# Editing an antibody Fv against a Bradyrhizobium DNA methyltransferase

The target, from the site-specific DNA-methyltransferase (adenine-specific) of Bradyrhizobium: MTDTDLFEQFFNIAWSVLERMDELGEPNDTSRFLIDNIACMMRRGERRRLLLSNAGIDAYRKRPIRLVS

The starting Fv (heavy chain H: and light chain L:, each numbered sequentially; target residues have no prefix): VH: QVQLQESGPGLVKPSETLSLTCTVSGYSISSSDVWGWIRQPPGKGLEWIGSILLEEYTDYNPSLKTRVTISVDTSKNQFSLKLSSVTAADTAVYYCARYGAYYDDDDDDDDDEPMIWGQGTMVTVSS VL: QSALTQPPSASGSPGQSVTISCTGTSSDVGYNNYVSWYQQHPGKAPKLMIYEVSKRPSGVPDRFSGSKSGNTASLTVSGLQAEDEADYYCSSGDDNTVEVFGGGTKLTVL

In silico complex, binder last:
């Protein structure tokens, strides 16, 4: 399985979970955040599919607060 | 605080299905952490069986994959292991576990711990 | 999945330091930074002592430390105490999303 295939699986799992939990927020911001965080963790060597996906979800939930008024 | 407790029959006959349940307290299983099963044959080391995220996404140890099913029951705050076609080689202590996220450490929240284990339950496969 | 190689035993006197090795391959220990160490007392569940090579969970004393070089991870227990007598297991993810464990090291405090 290629890194591109793994990345897509990680992103899709994280996206699906956030969508199911009604936590997606603005789609372009969310996708950009997930892409950057998952890519960063993969560059550090993480390849454990469910753990990487969960780490991306957790990072998203704990992201610096954006004031939306 | 999060606690995990294994339950199920301690004796299973060869060729039958081993079935265990992990009851989670102090944390909602629907909150999307990774839940797993690990086993330890008597006097031997640890073996990862598989993990599940939410209700849908599973990864299994390739050596067991054809015989393993992990599932979640959110209404009971439980997850389960089924291992089919057991033999004496499947005799072990079975642990359930919660894998936490490792990337953001928040020391004032117990549900952020990287890994929580159940107490373990012994399952013997014997006639 | 291949087990990671640990020495079957290690020993030290109270107050000394002991290092336990965990040797894998470029496909697991050498591949990523997701190496963990577990302590297991007889009849008890394993307890996480080190994660991400060198990080300690809350409540684990700083006399437990971890490191990695190439395909070998190391757990060092300094200031050895009687309660440190236990089995110690390393673990790592492999390049195929599978968790692998070491065979375990029995640490004896003399």
């Amino acid at each position: 399985m290629t890194d591109t295939d793994l990345f897509e699986q990680f992103f899709n799992i994280a996206w699906s979970v956030l969508e199911r939990m009604d936590e997606l927020g603005e789609p372009n911001d969310t996708s950009r955040f997930l892409i950057d965080n998952i890519a960063c963790m993969m560059r550090r060597g993480e390849r454990r599919r469910l753990l990487l996906s969960n780490a991306g979800i957790d990072a998203y939930r704990k992201r610096p607060i954006r004031l939306v008024s | 605080q999060v606690q995990l407790q294994e339950s199920g029959p301690g004796l299973v006959k060869p060729s039958e299905t081993l079935s265990l349940t992990c009851t989670v307290s102090g944390y909602s299983i629907s909150s999307s952490d990774v839940w797993g099963w690990i086993r330890q044959p008597p006097g031997k080391g640890l073996e990862w069986i598989g993990s599940i995220l939410l209700e849908e996404y599973t990864d299994y140890n390739p050596s067991l994959k054809t015989r393993v099913t992990i599932s979640v029951d959110t209404s009971k705050n439980q997850f389960s292991l089924k291992l089919s076609s057991v033999t004496a080689a499947d005799t072990a202590v079975y642990y359930c576990a919660r894998y936490g996220a490792y990337y953001d450490d928040d020391d004032d929240d117990d549900d952020d711990e990287p890994m929580i284990w159940g107490q373990g339950t012994m399952v013997t496969v014997s006639s | 999945q291949s087990a990671l190689t640990q020495p079957p035993s290690a020993s030290g006197s109270p107050g000394q330091s002991v290092t336990i090795s965990c040797t894998g391959t470029s496909s697991d220990v050498g591949y990523n930074n997701y190496v963990s160490w577990y302590q297991q007392h007889p009849g008890k569940a394993p307890k996480l002592m080190i994660y991400e090579v060198s990080k300690r969970p809350s409540g684990v004393p700083d006399r437990f430390s971890g490191s990695k070089s190439g395909n070998t991870a190391s757990l060092t227990v300094s200031g050895l105490q009687a309660e440190d007598e236990a089995d110690y297991y390393c673990s790592s993810g492999d390049d195929n999303t599978v968790e692998v464990f070491g065979g375990g090291t029995k640490l004896t405090v003399l």

All structures and binding effects here are computed by a model, not measured.

## The heavy chain around R49 and L50

The first step changes D to L at position H:59, D to E at H:104 and T to V at L:97. H:D59 rests against R49 and L50 and salt-bridges R49, L:T97 lies along R47 to R49, and H:D104 has no steady partner. The result is predicted to bind worse than the start, which remains the incumbent. The model cannot place it reliably, but losing the salt bridge is a plausible cause.

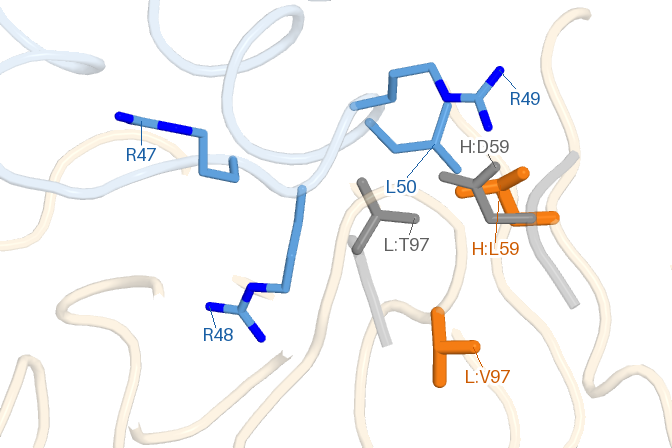
D to L at H:59 and T to V at L:97 beside R47 to L50, with old side chains gray, new ones orange and target residues blue. Dashes in these pictures mark polar contacts in a single prediction; the text follows the consensus of the predictions, so the two can differ.

Next come V to I at H:34, L to Q at H:54 and D to V at H:59. H:V34 sits against L50, L51 and N54, and H:L54 against V17. By the model, binding is less likely. The pose is uncertain, though valine, like leucine, cannot pair with R49's charge.

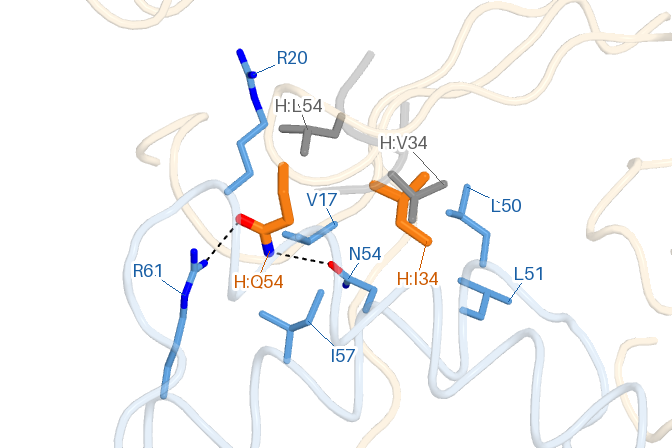
V to I at H:34 and L to Q at H:54, with V17, L50, L51 and N54.

Step three tries D to N at H:59, E to L at H:55 and D to T at L:94; the latter two residues only graze R20 and R47, respectively. Predicted binding is far worse, with no dependable pose. Asparagine keeps aspartate's shape, so charge may be what matters, although three acids disappear together.

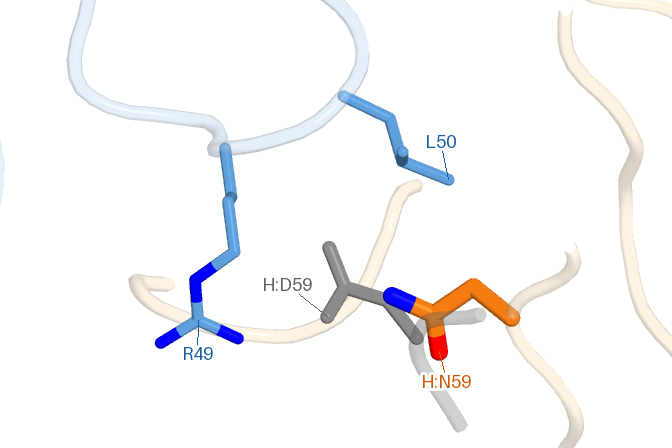
D to N at H:59, with R49 and L50.

Step four combines D to M at H:59, T to A at L:97 and S to D at H:32, a serine skimming N54, I57 and R61. This design is far less likely to bind, by the model. Its contacts are unresolved, but every replacement of H:D59 has accompanied a loss.

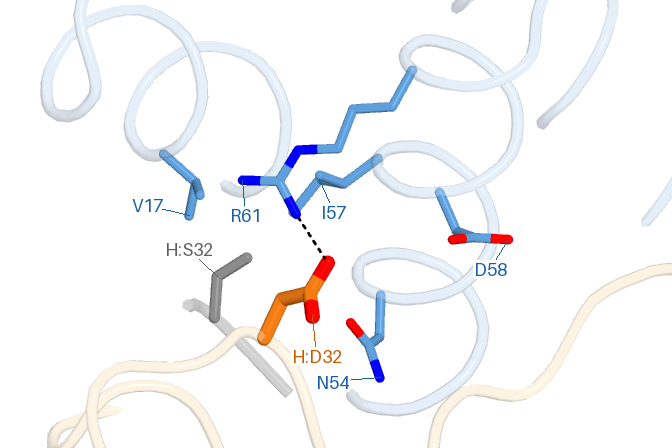
S to D at H:32, with N54, I57, D58 and R61.

Step five makes V to Y at H:34, Y to V at H:57 and N to K at L:32. Besides the valine's L50 patch, this involves H:Y57, which covers I13 and V17 and hydrogen-bonds S16, and L:N32, which meets G45. The Fv is predicted to bind much worse. Without a trustworthy structure, crowding at H:34 and lost hydrophobic cover at H:57 are only guesses.

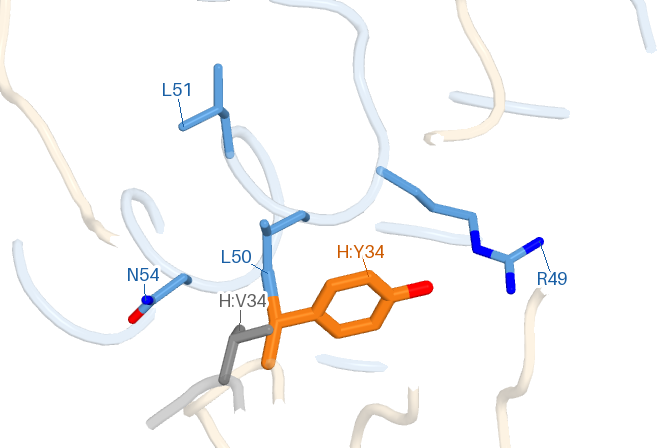
V to Y at H:34, with R49, L50, L51 and N54.

## CDR-L1 and the stretch from R44 to R48

Step six changes Y to R at L:31, N to D at L:33 and Y to F at L:34. L:Y31 touches and hydrogen-bonds R47, L:N33 brushes R44, and L:Y34 leans on E46 and R48. The design is predicted to bind far better and becomes the incumbent. L:D33 now holds R44 through a salt bridge, close packing and a backbone-to-backbone hydrogen bond, while L:F34 spans M41 and R44 to E46. These gains probably outweigh placing L:R31 near the like-charged R47.

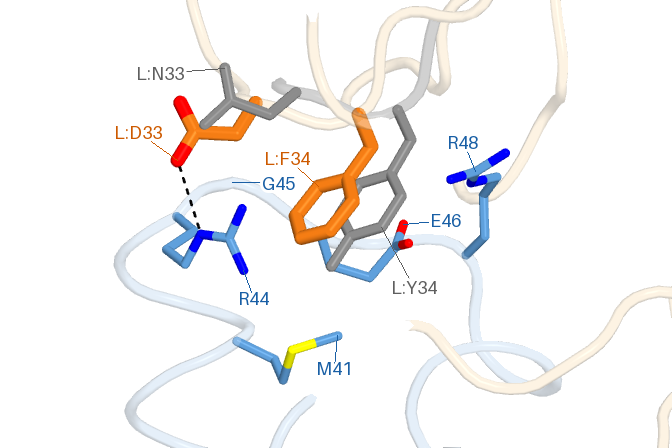
Y to F at L:34 and N to D at L:33, with M41, R44, G45 and E46.

Step seven tries R to Y at L:31 and F to Y at L:34, undoing two of those edits, plus T to E at L:97, now only loosely against R47 to R49. Predicted binding is about the same, so the incumbent stays. L:Y31 recovers its hydrogen bond, and L:E97 meets R47. L:D33 thus looks like the main source of the earlier gain, though the edit at L:97 blurs the comparison.

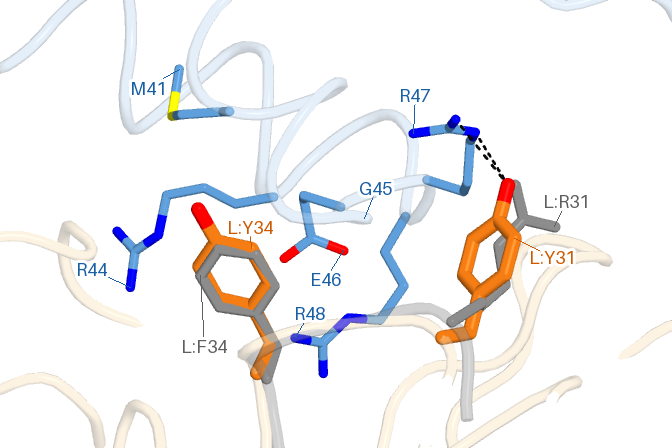
F to Y at L:34 and R to Y at L:31, with M41 and R44 to R48.

Step eight takes L to H at H:54, F to Y at L:34 and T to G at L:97. The leucine touches V17, the phenylalanine M41 and R44 to E46, and the threonine very little. By the model, this version is more likely to bind, and all three edits carry forward. H:H54 reaches M21 as well as V17 and makes a backbone-mediated hydrogen bond with R20, while L:Y34 hydrogen-bonds R44. Either could help, even though H:E55 loses a salt bridge to R20.

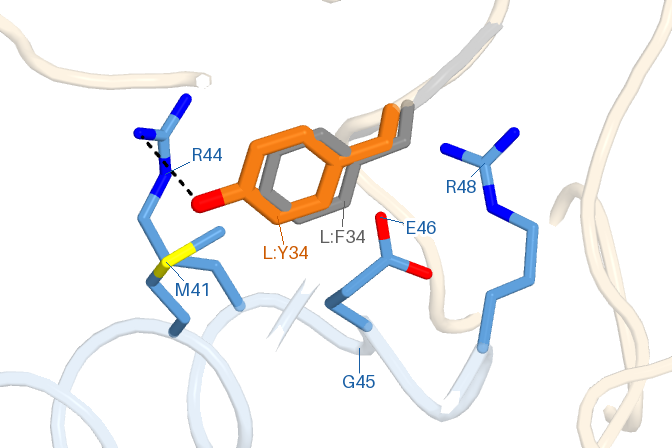
F to Y at L:34, with M41, R44 and E46.

Step nine brings S to R at H:31, D to E at L:33 and N to M at L:96. The serine has a backbone hydrogen bond with R61, the aspartate holds R44, and the asparagine has no regular contact. Predicted binding is essentially unchanged, and the incumbent stands. The R61 bond survives and L:E33 repeats the aspartate's contacts, suggesting that either acid suits R44.

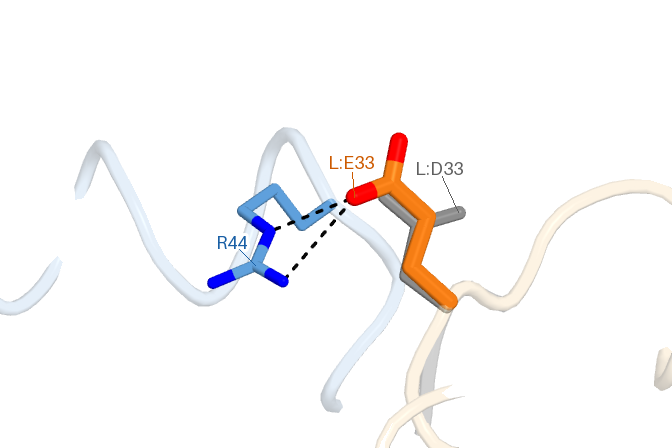
D to E at L:33, with R44.

## The L50 patch and the M41 surface

Step ten changes V to N at H:34 and L to Q at H:53, both against L50 and N54, and Y to Q at L:34, which covers M41, R44 and E46. The variant is predicted to bind far worse. H:N34 hydrogen-bonds L50's backbone and H:Q53 bonds to S53, but packing against L51 and N54 goes, and L:Q34 hardly reaches the target. Polar bonds seem a poor trade for nonpolar cover here.

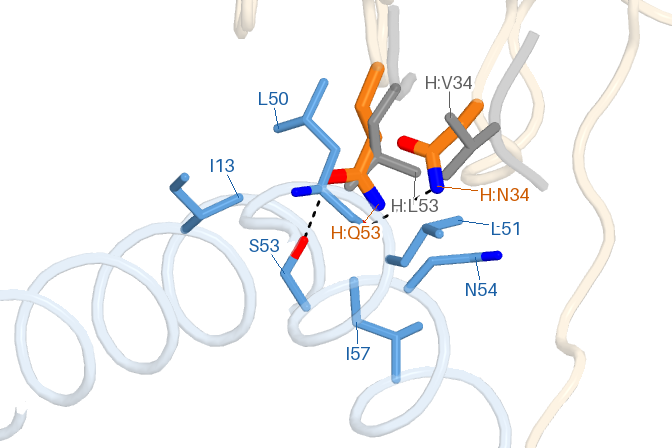
L to Q at H:53 and V to N at H:34, with L50, L51, S53 and N54.

Step eleven tests S to Q at H:31, E to Y at H:56 and Y to E at L:34, whose current residues bond to R61, R20 and R44, respectively. The model finds binding about as likely, leaving the incumbent in place. H:Y56 lies against R20 without a salt bridge, and the other two make only glancing contacts. L:Y34 appears dispensable, which points to the heavy-chain edits in step ten.

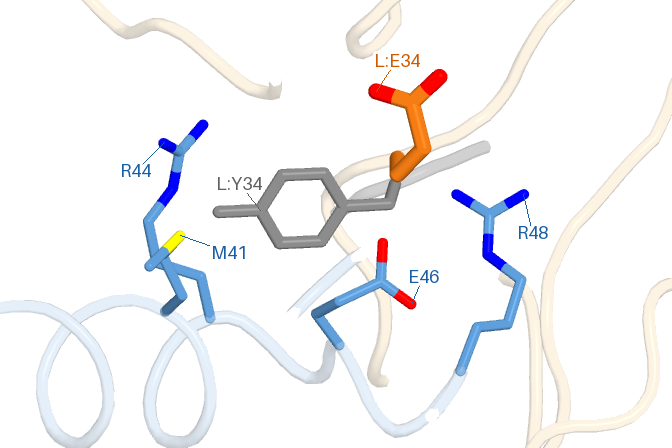
Y to E at L:34, with M41, R44, E46 and R48.

## CDR-L3 and the edges of the site

Step twelve makes G to D at L:93, D to V at L:95 and G to D at L:97. All three residues lightly touch R47 or R48, and L:D95 also L6. Binding becomes far less likely, by the model. L:D93 salt-bridges R48 but sits near the acidic E46, L:D97 meets R47 and R48, and L:V95 loses contact. L:D33 and L:Y34 both loosen on R44, so the edits may disturb CDR-L1.

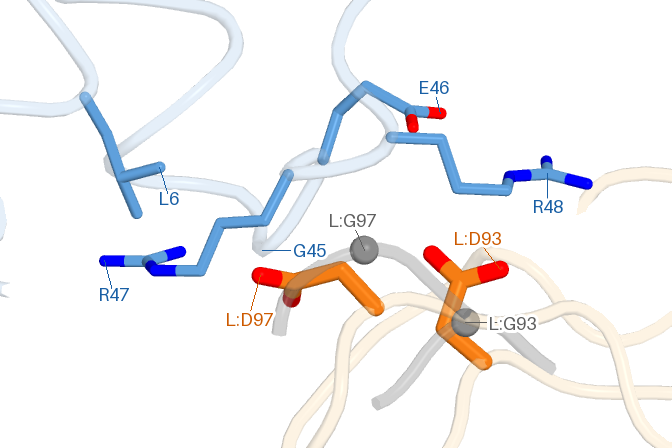
G to D at both L:93 and L:97, with E46, R47 and R48.

Step thirteen tries H to F at H:54, V to D at L:29 and N to D at L:32. The histidine engages V17, R20 and M21, the valine has no lasting contact, and the asparagine skims R44 to E46. This Fv is predicted to bind worse. H:F54 touches the same three residues without the hydrogen bond, a possible cause, and neither aspartate finds a charged partner.

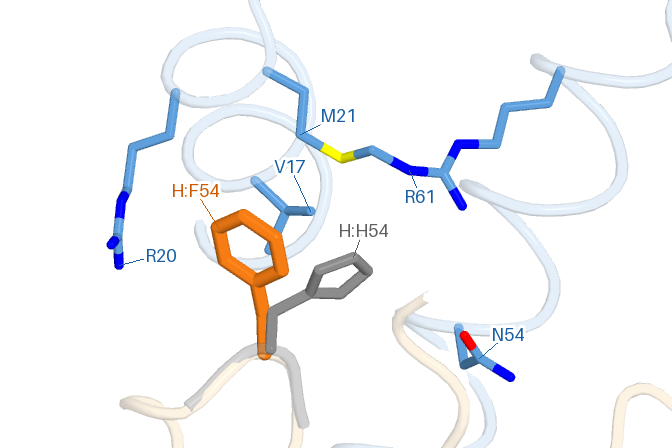
H to F at H:54, with V17, R20 and M21.

Step fourteen has S to Y at H:32, Y to F at H:102 and Y to R at L:34. H:S32 hydrogen-bonds N54, while the tyrosines touch M41 and bond to R48 and R44, respectively. Predicted binding holds about level, and the incumbent is kept. H:Y32 spreads over M21, I57 and R61, perhaps compensating as H:F102 and L:R34 leave M41 and L:E99 loses its salt bridge to R48.

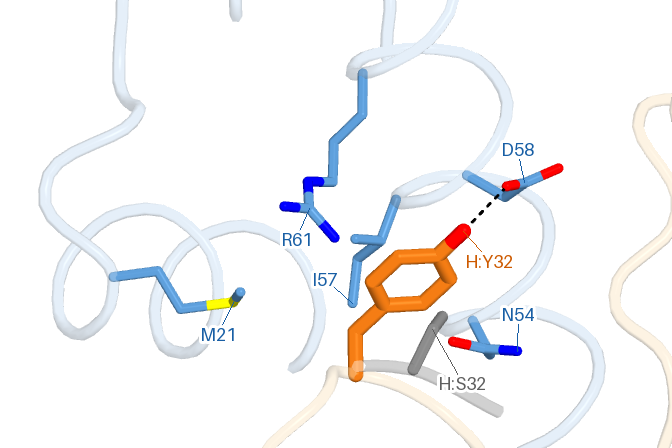
S to Y at H:32, with M21, N54, I57 and R61.

Step fifteen changes E to Y at H:56, D to A at H:112 and N to W at L:32. The acids salt-bridge R20 and K62, respectively, and the asparagine is peripheral. The model rates this design less likely to bind. H:Y56 again lies on R20, H:A112 loses contact, and L:W32 only brushes R44. Since H:Y56 was tolerated earlier, the lost K62 bridge or the bulky tryptophan is the likelier cause.

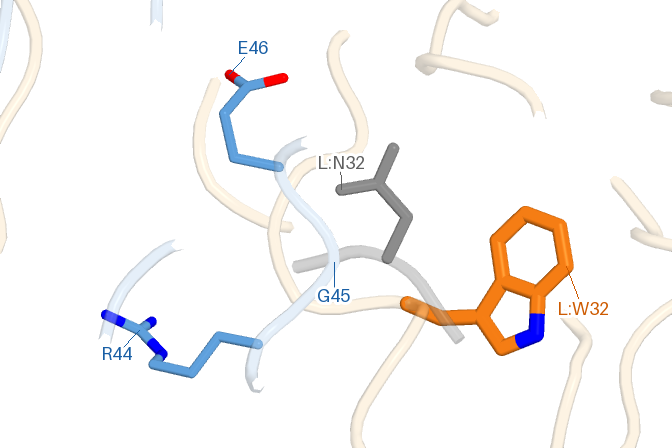
N to W at L:32, with R44, G45 and E46.

Step sixteen combines H to W at H:54, by V17, R20 and M21; Y to V at L:34, by M41, R44 and E46; and G to F at L:93, just within reach of R48. It is predicted to bind much worse. H:W54 lacks the R20 hydrogen bond, L:V34 makes little contact, and L:F93 presses against G45, E46 and R48. L:D33 loses its salt bridge and L:K55 comes near the like-charged R44, again suggesting that a side chain at L:93 unsettles this region.

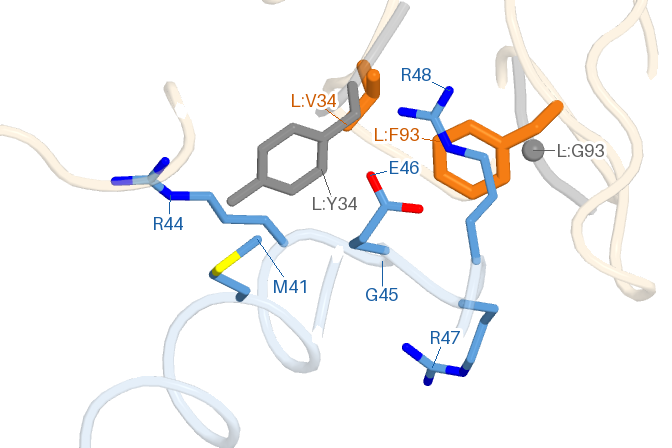
Y to V at L:34 and G to F at L:93, with M41 and R44 to R48.

## The whole interface

The best design comes from step eight and carries H:H54, L:R31, L:D33 and L:G97. It is predicted to bind far better than the start, with moderate confidence in the modelled interface.

Final sequence: VH: QVQLQESGPGLVKPSETLSLTCTVSGYSISSSDVWGWIRQPPGKGLEWIGSILHEEYTDYNPSLKTRVTISVDTSKNQFSLKLSSVTAADTAVYYCARYGAYYDDDDDDDDDEPMIWGQGTMVTVSS VL: QSALTQPPSASGSPGQSVTISCTGTSSDVGRNDYVSWYQQHPGKAPKLMIYEVSKRPSGVPDRFSGSKSGNTASLTVSGLQAEDEADYYCSSGDDNGVEVFGGGTKLTVL

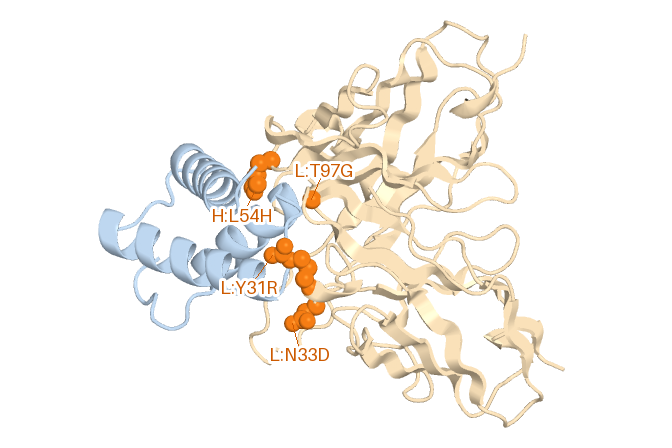
The final complex, with the target pale blue, the binder pale orange and side chains differing from the start as orange spheres.

Every step bundles edits, so assignments to single positions are inferences. The predictions favor acids facing the target's basic residues: D or E at L:33 for R44, D at H:59 for R49 and, less certainly, D at H:112 for K62. They also favor compact nonpolar side chains at H:34 and H:53 around L50, tyrosine at H:57 over I13 and V17, and histidine over F or W at H:54. H:31, H:56 and L:34 look tolerant. The changes to avoid, by the model, are neutralizing H:59, making the L50 patch polar, and replacing L:G93 or otherwise loosening the hold on R44.